A phenylalanine flanked by arginines and a lysine lies midway along a largely helical face of the target, an aminoacyl-tRNA synthetase class I anticodon-binding domain-containing protein from an Acidobacteriota bacterium. A 92-residue minibinder covers this face with its first and third helices. All structures and binding outcomes here come from computation, not measurement.

Target sequence: MFEKTVDLIRQRFFTLKDFSGQGRAYFSDDFDYDETAVKKNLHKEPRLREFLPALADRLEAVEPWTAEASEAALRAYAEEANVKAGLLINAARTMLTGQYVGPSMFEVFEVMGRDRSVNRLRSGVPWADTA

Starting binder: SSEEQMKIFEEVNEELNKLMEKAFDLFDEFLENGNPEEFEKYINKVLKDQKKLIKKLKKKGEEYKVILFLVKQYYDIFEQLKDLFEEIKAAQ

Predicted starting complex, target first:
Amino acid sequence: MFEKTVDLIRQRFFTLKDFSGQGRAYFSDDFDYDETAVKKNLHKEPRLREFLPALADRLEAVEPWTAEASEAALRAYAEEANVKAGLLINAARTMLTGQYVGPSMFEVFEVMGRDRSVNRLRSGVPWADTA
Amino acid sequence: SSEEQMKIFEEVNEELNKLMEKAFDLFDEFLENGNPEEFEKYINKVLKDQKKLIKKLKKKGEEYKVILFLVKQYYDIFEQLKDLFEEIKAAQ
């Protein structure tokens, strides 16, 4: 029982360690995309090329810009598009941070700000090799 | 500037990683020998110090929001580890 709980806490630390080592995305638009993250979270679902700009459109209208409001908007769009919210959450993480794992995506939206978040969801950079 | 903030972020991150690694080392020692004293003293001091840092970073405002975000993420993990420690200690 306790061993499983310790392992979960360690995994959260290791996840956060990766976030910390890749902090450039939080300060600059000049950052790297992890190849595994792009492959698994983006390229496996080509419809994301349409879903992510549409999500960006909904997020652009969110007011106030908070983790709770962005979560509500993302989940509403997931229902509208008839996809699991997890698909959009994981894709957004890679679009915004270049990473496969990380903190709560809705807290990431909040800390990065609306404009940066929306612009990154619309980026063509992670898709360039699939053209 | 973004470059200055990124340098501070990296320095804070490195410090927090070291604090967390030591927390797990002491937690593992507690699990092995059942002695709670070193982990308990350490985790309580870390949480106290990090809470003060969070308050300081909040006063610094928007420029420090990403560094504050980082510190809060680690703080939550330290709290989870302390909560588990208390649960195990009570069961012994």
């Amino acid at each position: 029982m306790f061993e499983k709980t310790v392992d979960l806490i360690r995994q959260r630390f290791f996840t956060l360690k990766d976030f910390s080592g890749q902090g450039r995305a939080y300060f600059s638009d000049d950052f790297d995309y992890d190849e595994t993250a792009v492959k698994k979270n983006l390229h496996k679902e080509p419809r994301l090329r349409e879903f992510l700009p549409a999500l960006a459109d909904r997020l652009e209208a969110v007011e106030p810009w908070t983790a709770e409001a962005s979560e509500a908007a993302l989940r509403a769009y997931a229902e509208e598009a008839n996809v699991k919210a997890g698909l959009l959450i994981n894709a957004a993480r890679t679009m915004l941070t270049g990473q496969y794992v990380g903190p709560s995506m809705f807290e990431v939206f909040e800390v990065m700000g609306r404009d940066r978040s929306v612009n990154r969801l619309r980026s063509g950079v992670p898709w360039a090799d699939t053209a | 500037s973004s470059e200055e903030q990124m340098k501070i972020f990296e320095e804070v991150n490195e410090e927090l990683n070291k604090l967390m690694e030591k927390a797990f080392d002491l937690f593992d020692e507690f699990l092995e020998n059942g002695n709670p004293e070193e982990f308990e003293k350490y985790i309580n001091k870390v949480l106290k110090d990090q809470k003060k840092l969070i308050k300081k970073l909040k006063k610094k405002g928007e420029e420090y929001k990403v560094i504050l975000f980082l510190v809060k993420q680690y703080y939550d993990i330290f709290e989870q580890l302390k909560d588990l420690f208390e649960e195990i200690k009570a069961a012994q």

That phenylalanine, target Phe13, meets binder Met20, Glu21, Phe24 and Tyr74, while target Phe2 and Phe27 mark the ends of the site. Below, residues belong to the binder unless assigned to the target. Each variant is built from and compared with the parent, the best design so far.

Changing Leu81 to Tyr and Ala91 to Ile in helix 3 lowers predicted affinity sharply. Tyr81 engages target Ile9 more fully, but Phe24 loses target Ile9 and Phe13, suggesting that the added bulk displaces a neighbour.

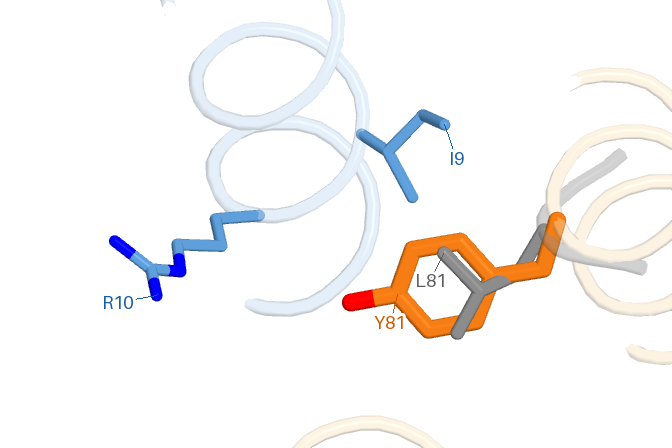
Leu81 to Tyr beside target Ile9 and Arg10, with the old side chain gray, the new orange and target residues blue. The close-ups each come from a single predicted structure, whose polar contacts are dashed; the text counts only contacts that most of the models share.

With Phe27 to Val and Phe69 to Leu, predicted affinity rises. Val27, in helix 1, only grazes target Val6; Leu69, in helix 3, keeps target Pro103, Glu107 and Val111 but gives up Phe19. Phe24 gains target Val6 and Leu81 gains target Ile9, so smaller side chains may let the helices settle differently. This variant becomes the parent.

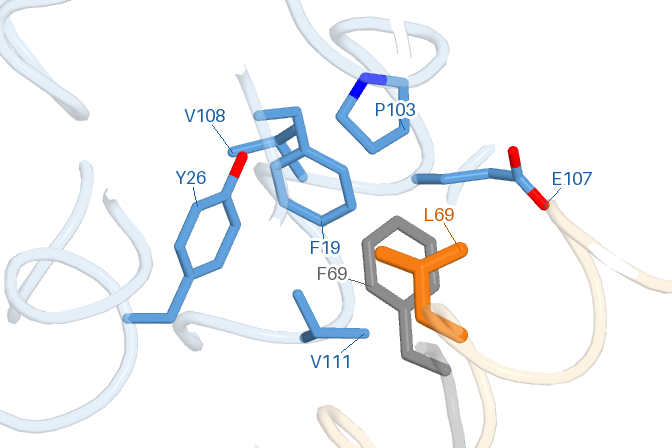
Phe69 to Leu near target Phe19, Pro103, Glu107 and Val111.

The pairing of Gln5 to Asn and Tyr74 to Gln is predicted to be damaging. Asn5 still meets target Phe27, whereas Gln74 scarcely reaches target Phe13 and Leu16, making the lost ring the likelier cause.

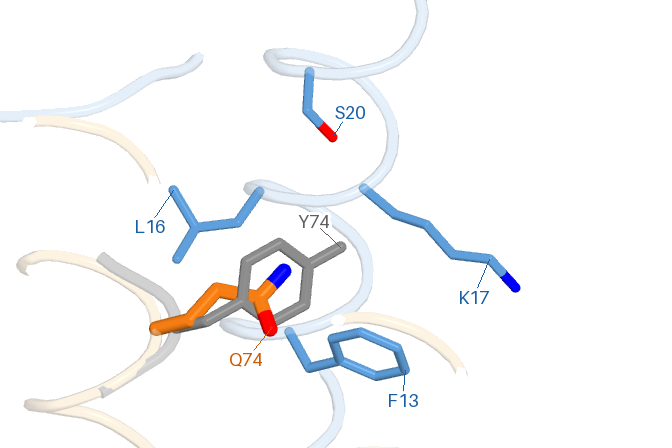
Tyr74 to Gln beside target Phe13 and Leu16.

Leu69 to Val with Gln73 to Ile is expected to give a much weaker binder. Ile73 retains target Leu16 and Pro103, but Val69 loses target Glu107 and Val111, apparently too short to span this patch.

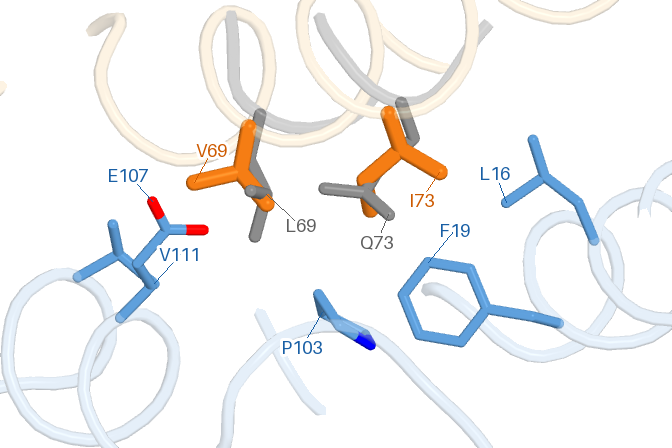
Gln73 to Ile and Leu69 to Val near target Leu16, Pro103 and Val111.

For Ser2 to Gln, Asn17 to Val and Phe24 to Asp, all in helix 1, predicted affinity falls. The first two keep their contacts. Asp24 forms a salt bridge with target Arg10, which probably cannot repay the ring's lost packing against target Val6, Ile9 and Phe13.

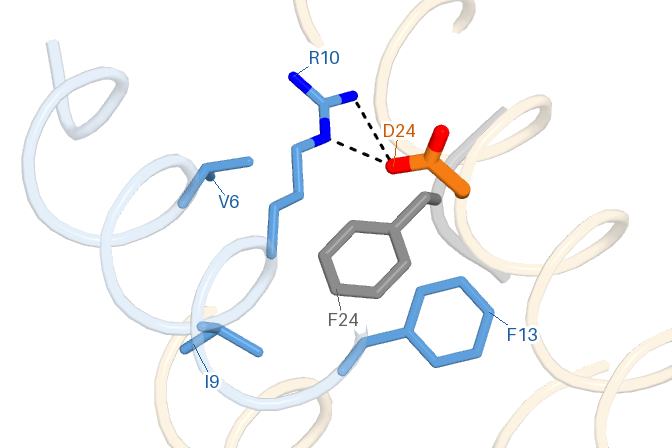
Phe24 to Asp among target Val6, Ile9, Arg10 and Phe13.

Met20 to Lys and Val66 to Ile together are predicted to be severely damaging. Both positions keep their partners, but Asn17 and Glu21 lose target Lys17, perhaps because the new positive charge repels it.

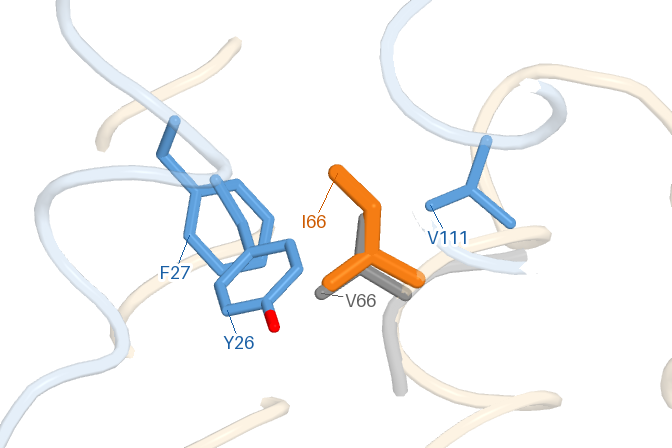
Val66 to Ile beside target Tyr26, Phe27 and Val111.

Combining Phe24 to Leu, Leu69 to Tyr and Ile77 to Arg sends predicted affinity far down. The binder shifts, and although Tyr69 adds target Phe19 and Tyr26, Leu24 loses target Val6 and Ile9. Arg77, in helix 3, parts from target Arg12, possibly through charge repulsion.

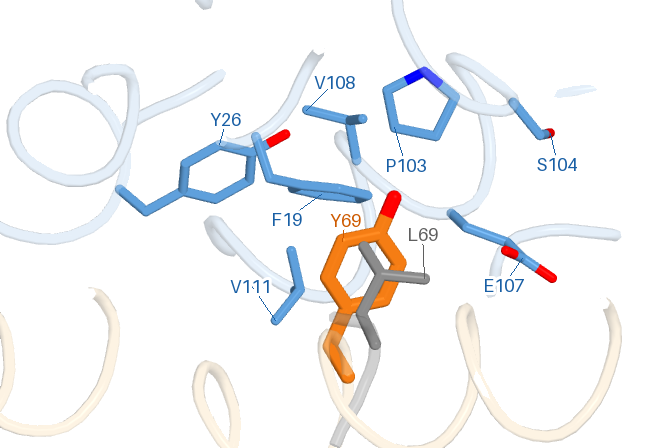
Leu69 to Tyr near target Phe19, Tyr26 and Pro103.

A variant carrying Phe24 to Tyr and Ile77 to Arg is expected to bind far more weakly. Tyr24 loses target Val6, and Arg77 keeps only target Leu16. Arginine again seems ill suited here, though its effect is not isolated.

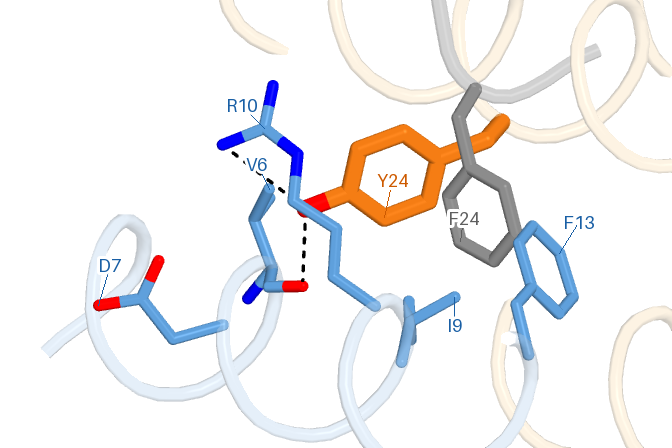
Phe24 to Tyr among target Val6, Ile9, Arg10 and Phe13.

When Phe24 to Tyr accompanies Tyr74 to Gln, predicted affinity falls steeply. The binder repositions: Tyr24 hydrogen-bonds to the backbone of target Phe13 but leaves target Val6, Ile9 and Arg10, and Gln74 has no lasting contact. Added polarity may disturb this hydrophobic centre.

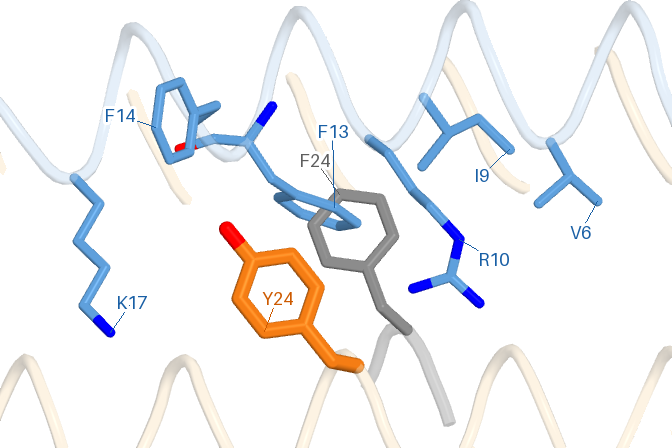
Phe24 to Tyr near target Arg10, Phe13 and Phe14.

Asn17 to Ile with Tyr74 to Phe is predicted to be advantageous. Ile17 reaches target Phe13 as well as Lys17, and Phe74 holds target Phe13 and Leu16 without a hydroxyl to accommodate. A more apolar enclosure plausibly outweighs the lost salt bridge between Glu21 and target Lys17. Both changes are carried forward.

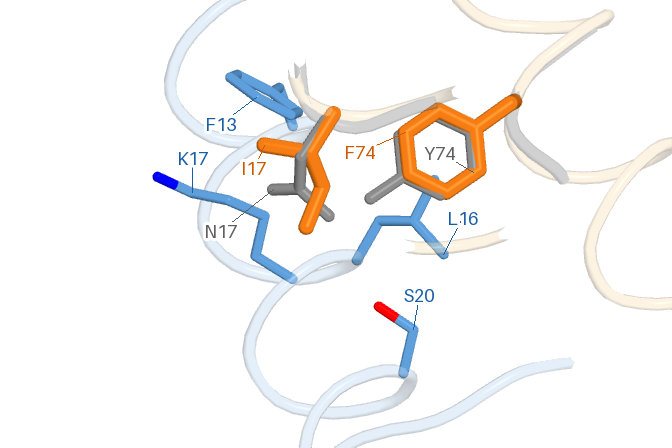
Tyr74 to Phe and Asn17 to Ile around target Phe13, Leu16 and Lys17.

With Leu69 to Gln, Asp76 to Ser and Glu87 to Lys, predicted affinity drops greatly. Ser76 gains a hydrogen bond to target Arg12 and position 87 stays peripheral. Gln69 loses target Pro103 and Glu107, suggesting that a polar group substitutes poorly for leucine.

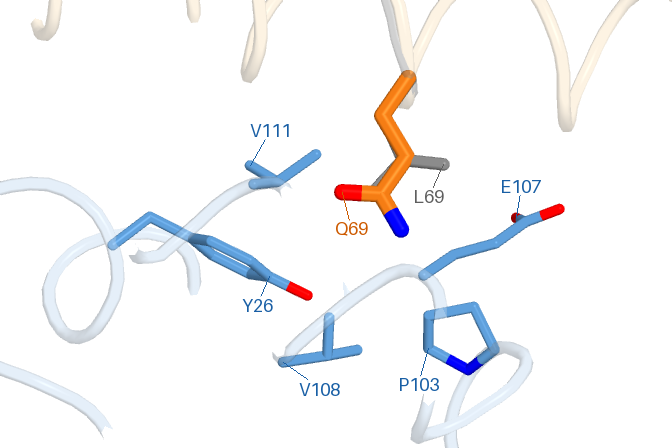
Leu69 to Gln near target Pro103, Glu107 and Val111.

Ser2 to Asn, Val27 to Ala and Leu81 to Val are jointly predicted to be very damaging. Asn2 hydrogen-bonds to the backbone of target Phe27, but Ala27 loses target Val6 and Val81 hardly reaches target Ile9, probably leaving that patch underpacked.

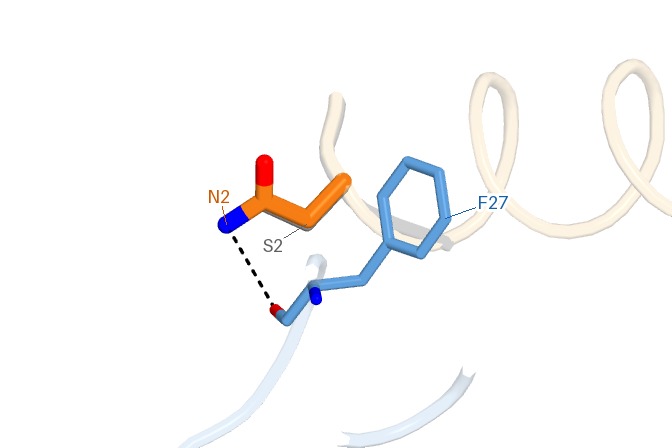
Ser2 to Asn beside target Phe27.

Leu84 to Ala and Ile88 to Glu, late in helix 3, are predicted to be tolerated, with little net change. Ala84 gives up target Thr5, Val6 and Ile9, yet both positions still meet target Phe2. Val27, Phe30 and Leu31 join them there, perhaps compensating. The parent is retained.

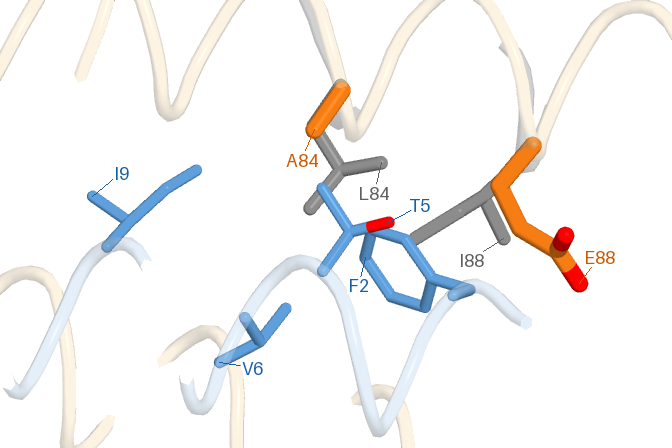
Leu84 to Ala and Ile88 to Glu near target Phe2, Thr5, Val6 and Ile9.

Changing Glu21 to Leu and Phe74 to Leu is expected to yield a much weaker binder. Leu21 only brushes target Phe13, and Leu74 keeps target Leu16 alone. Uncovering the central phenylalanine is the likely cost.

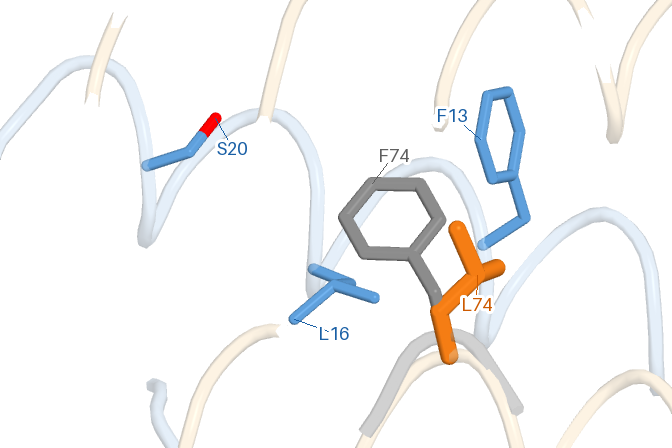
Phe74 to Leu beside target Phe13 and Leu16.

After Asn13 to Gln, Asp28 to Gln and Leu81 to Trp, predicted affinity falls markedly. Gln13 still hydrogen-bonds to target Ser20, now through its backbone, but Gln28 forfeits the salt bridge to target Arg10. Trp81 extends to target Phe13 and may crowd Gln80 and Leu84, which both lose contacts.

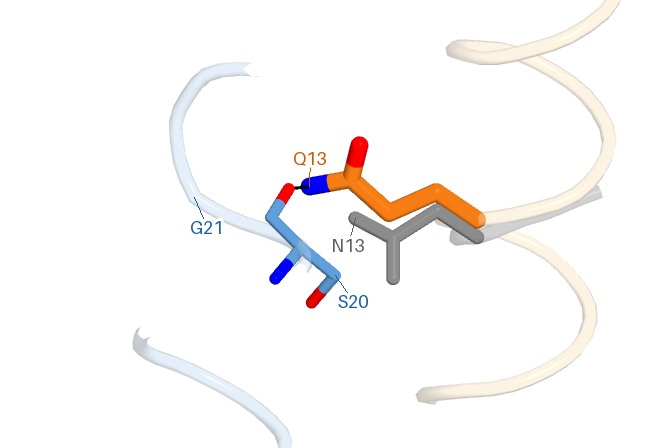
Asn13 to Gln beside target Ser20 and Gly21.

The combination of Met6 to Phe, Phe9 to Ile and Ile77 to Asp is predicted to be highly damaging. The binder cannot be placed reliably, so its contacts are unknown. A carboxylate where isoleucine met target Phe13 and Leu16 is one possible cause.

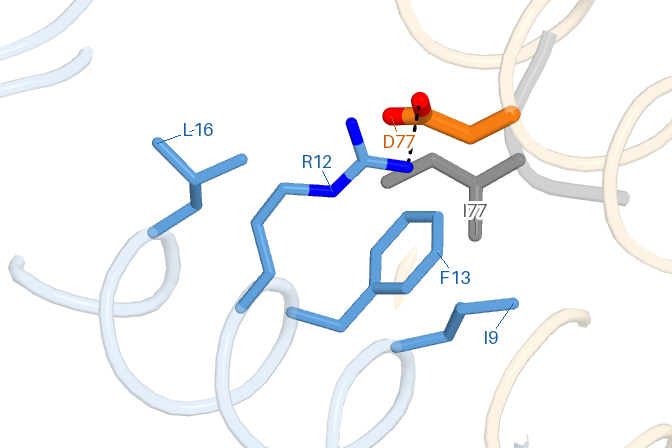
Ile77 to Asp near target Arg12, Phe13 and Leu16.

Introducing Ser2 to Asn, Met6 to Leu and Asn13 to Gly raises predicted affinity. Early in helix 1, Asn2 rests against target Phe27 and hydrogen-bonds to its backbone, while Leu6 adds target Gly23. Gly13 sacrifices the hydrogen bond to target Ser20 but may allow a closer approach, since Phe9 and Leu70 regain target Phe19. All three pass into the parent, their separate contributions unresolved.

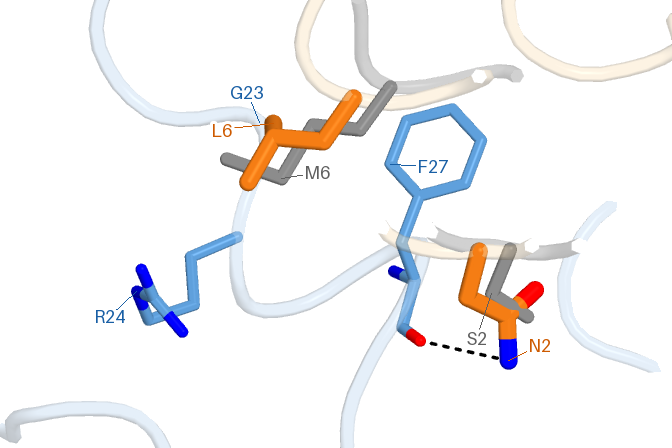
Met6 to Leu and Ser2 to Asn near target Gly23, Arg24 and Phe27.

Asn2 to Asp, Leu6 to Glu and Glu87 to Ala are expected to weaken binding greatly. No dependable arrangement emerges to explain this, although acidic groups may suit the ring and backbone of target Phe27 poorly, despite target Arg24 nearby.

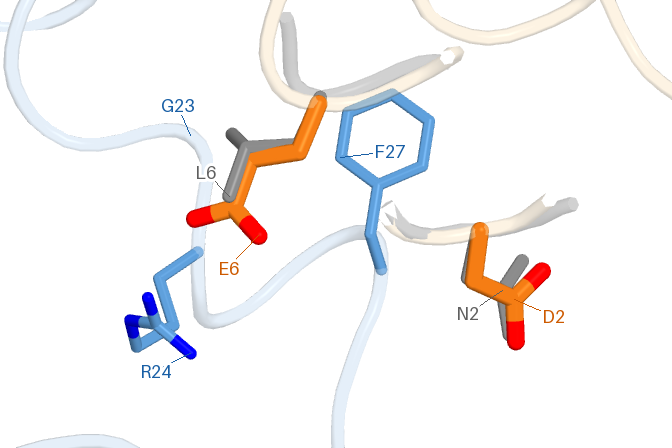
Leu6 to Glu and Asn2 to Asp, overlaid on the parent's pose, near target Gly23, Arg24 and Phe27.

The best design overall carries Asn2, Leu6, Gly13, Ile17, Val27, Leu69 and Phe74, and is expected to be a far stronger binder than the start.

Its sequence: SNEEQLKIFEEVGEELIKLMEKAFDLVDEFLENGNPEEFEKYINKVLKDQKKLIKKLKKKGEEYKVILLLVKQFYDIFEQLKDLFEEIKAAQ

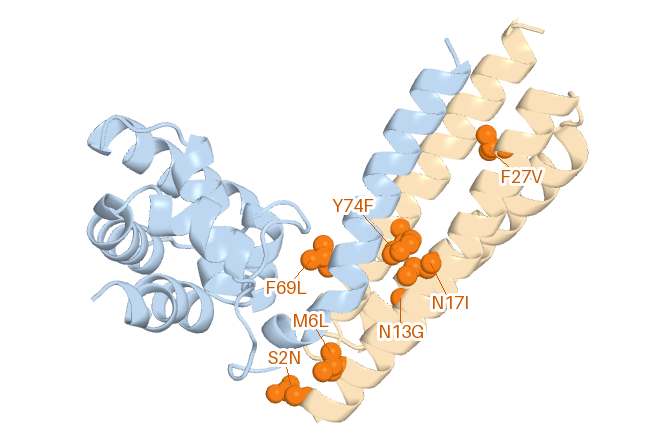
The final complex, with the target pale blue, the binder pale orange and changed side chains as orange spheres.

The predictions favor an apolar enclosure for target Phe13, built from phenylalanines at 24 and 74 with Ile17, Met20 and Ile77. They favor medium aliphatic side chains alongside it: Val27 and Leu81 against target Val6 and Ile9, and Leu69 across target Pro103 and Val111. Around target Phe27, the preferred design places Asn2, Leu6 and Phe9, with glycine nearby at 13, while Glu21 and Asp28 pair with target Lys17 and Arg10. Positions 84 and 88 appear more permissive. Since changes always came in groups, the cautions are inferences: avoid charge at 6, 20 and 77, polar replacements at 24, 69 and 74, and either enlarging or shortening Leu81.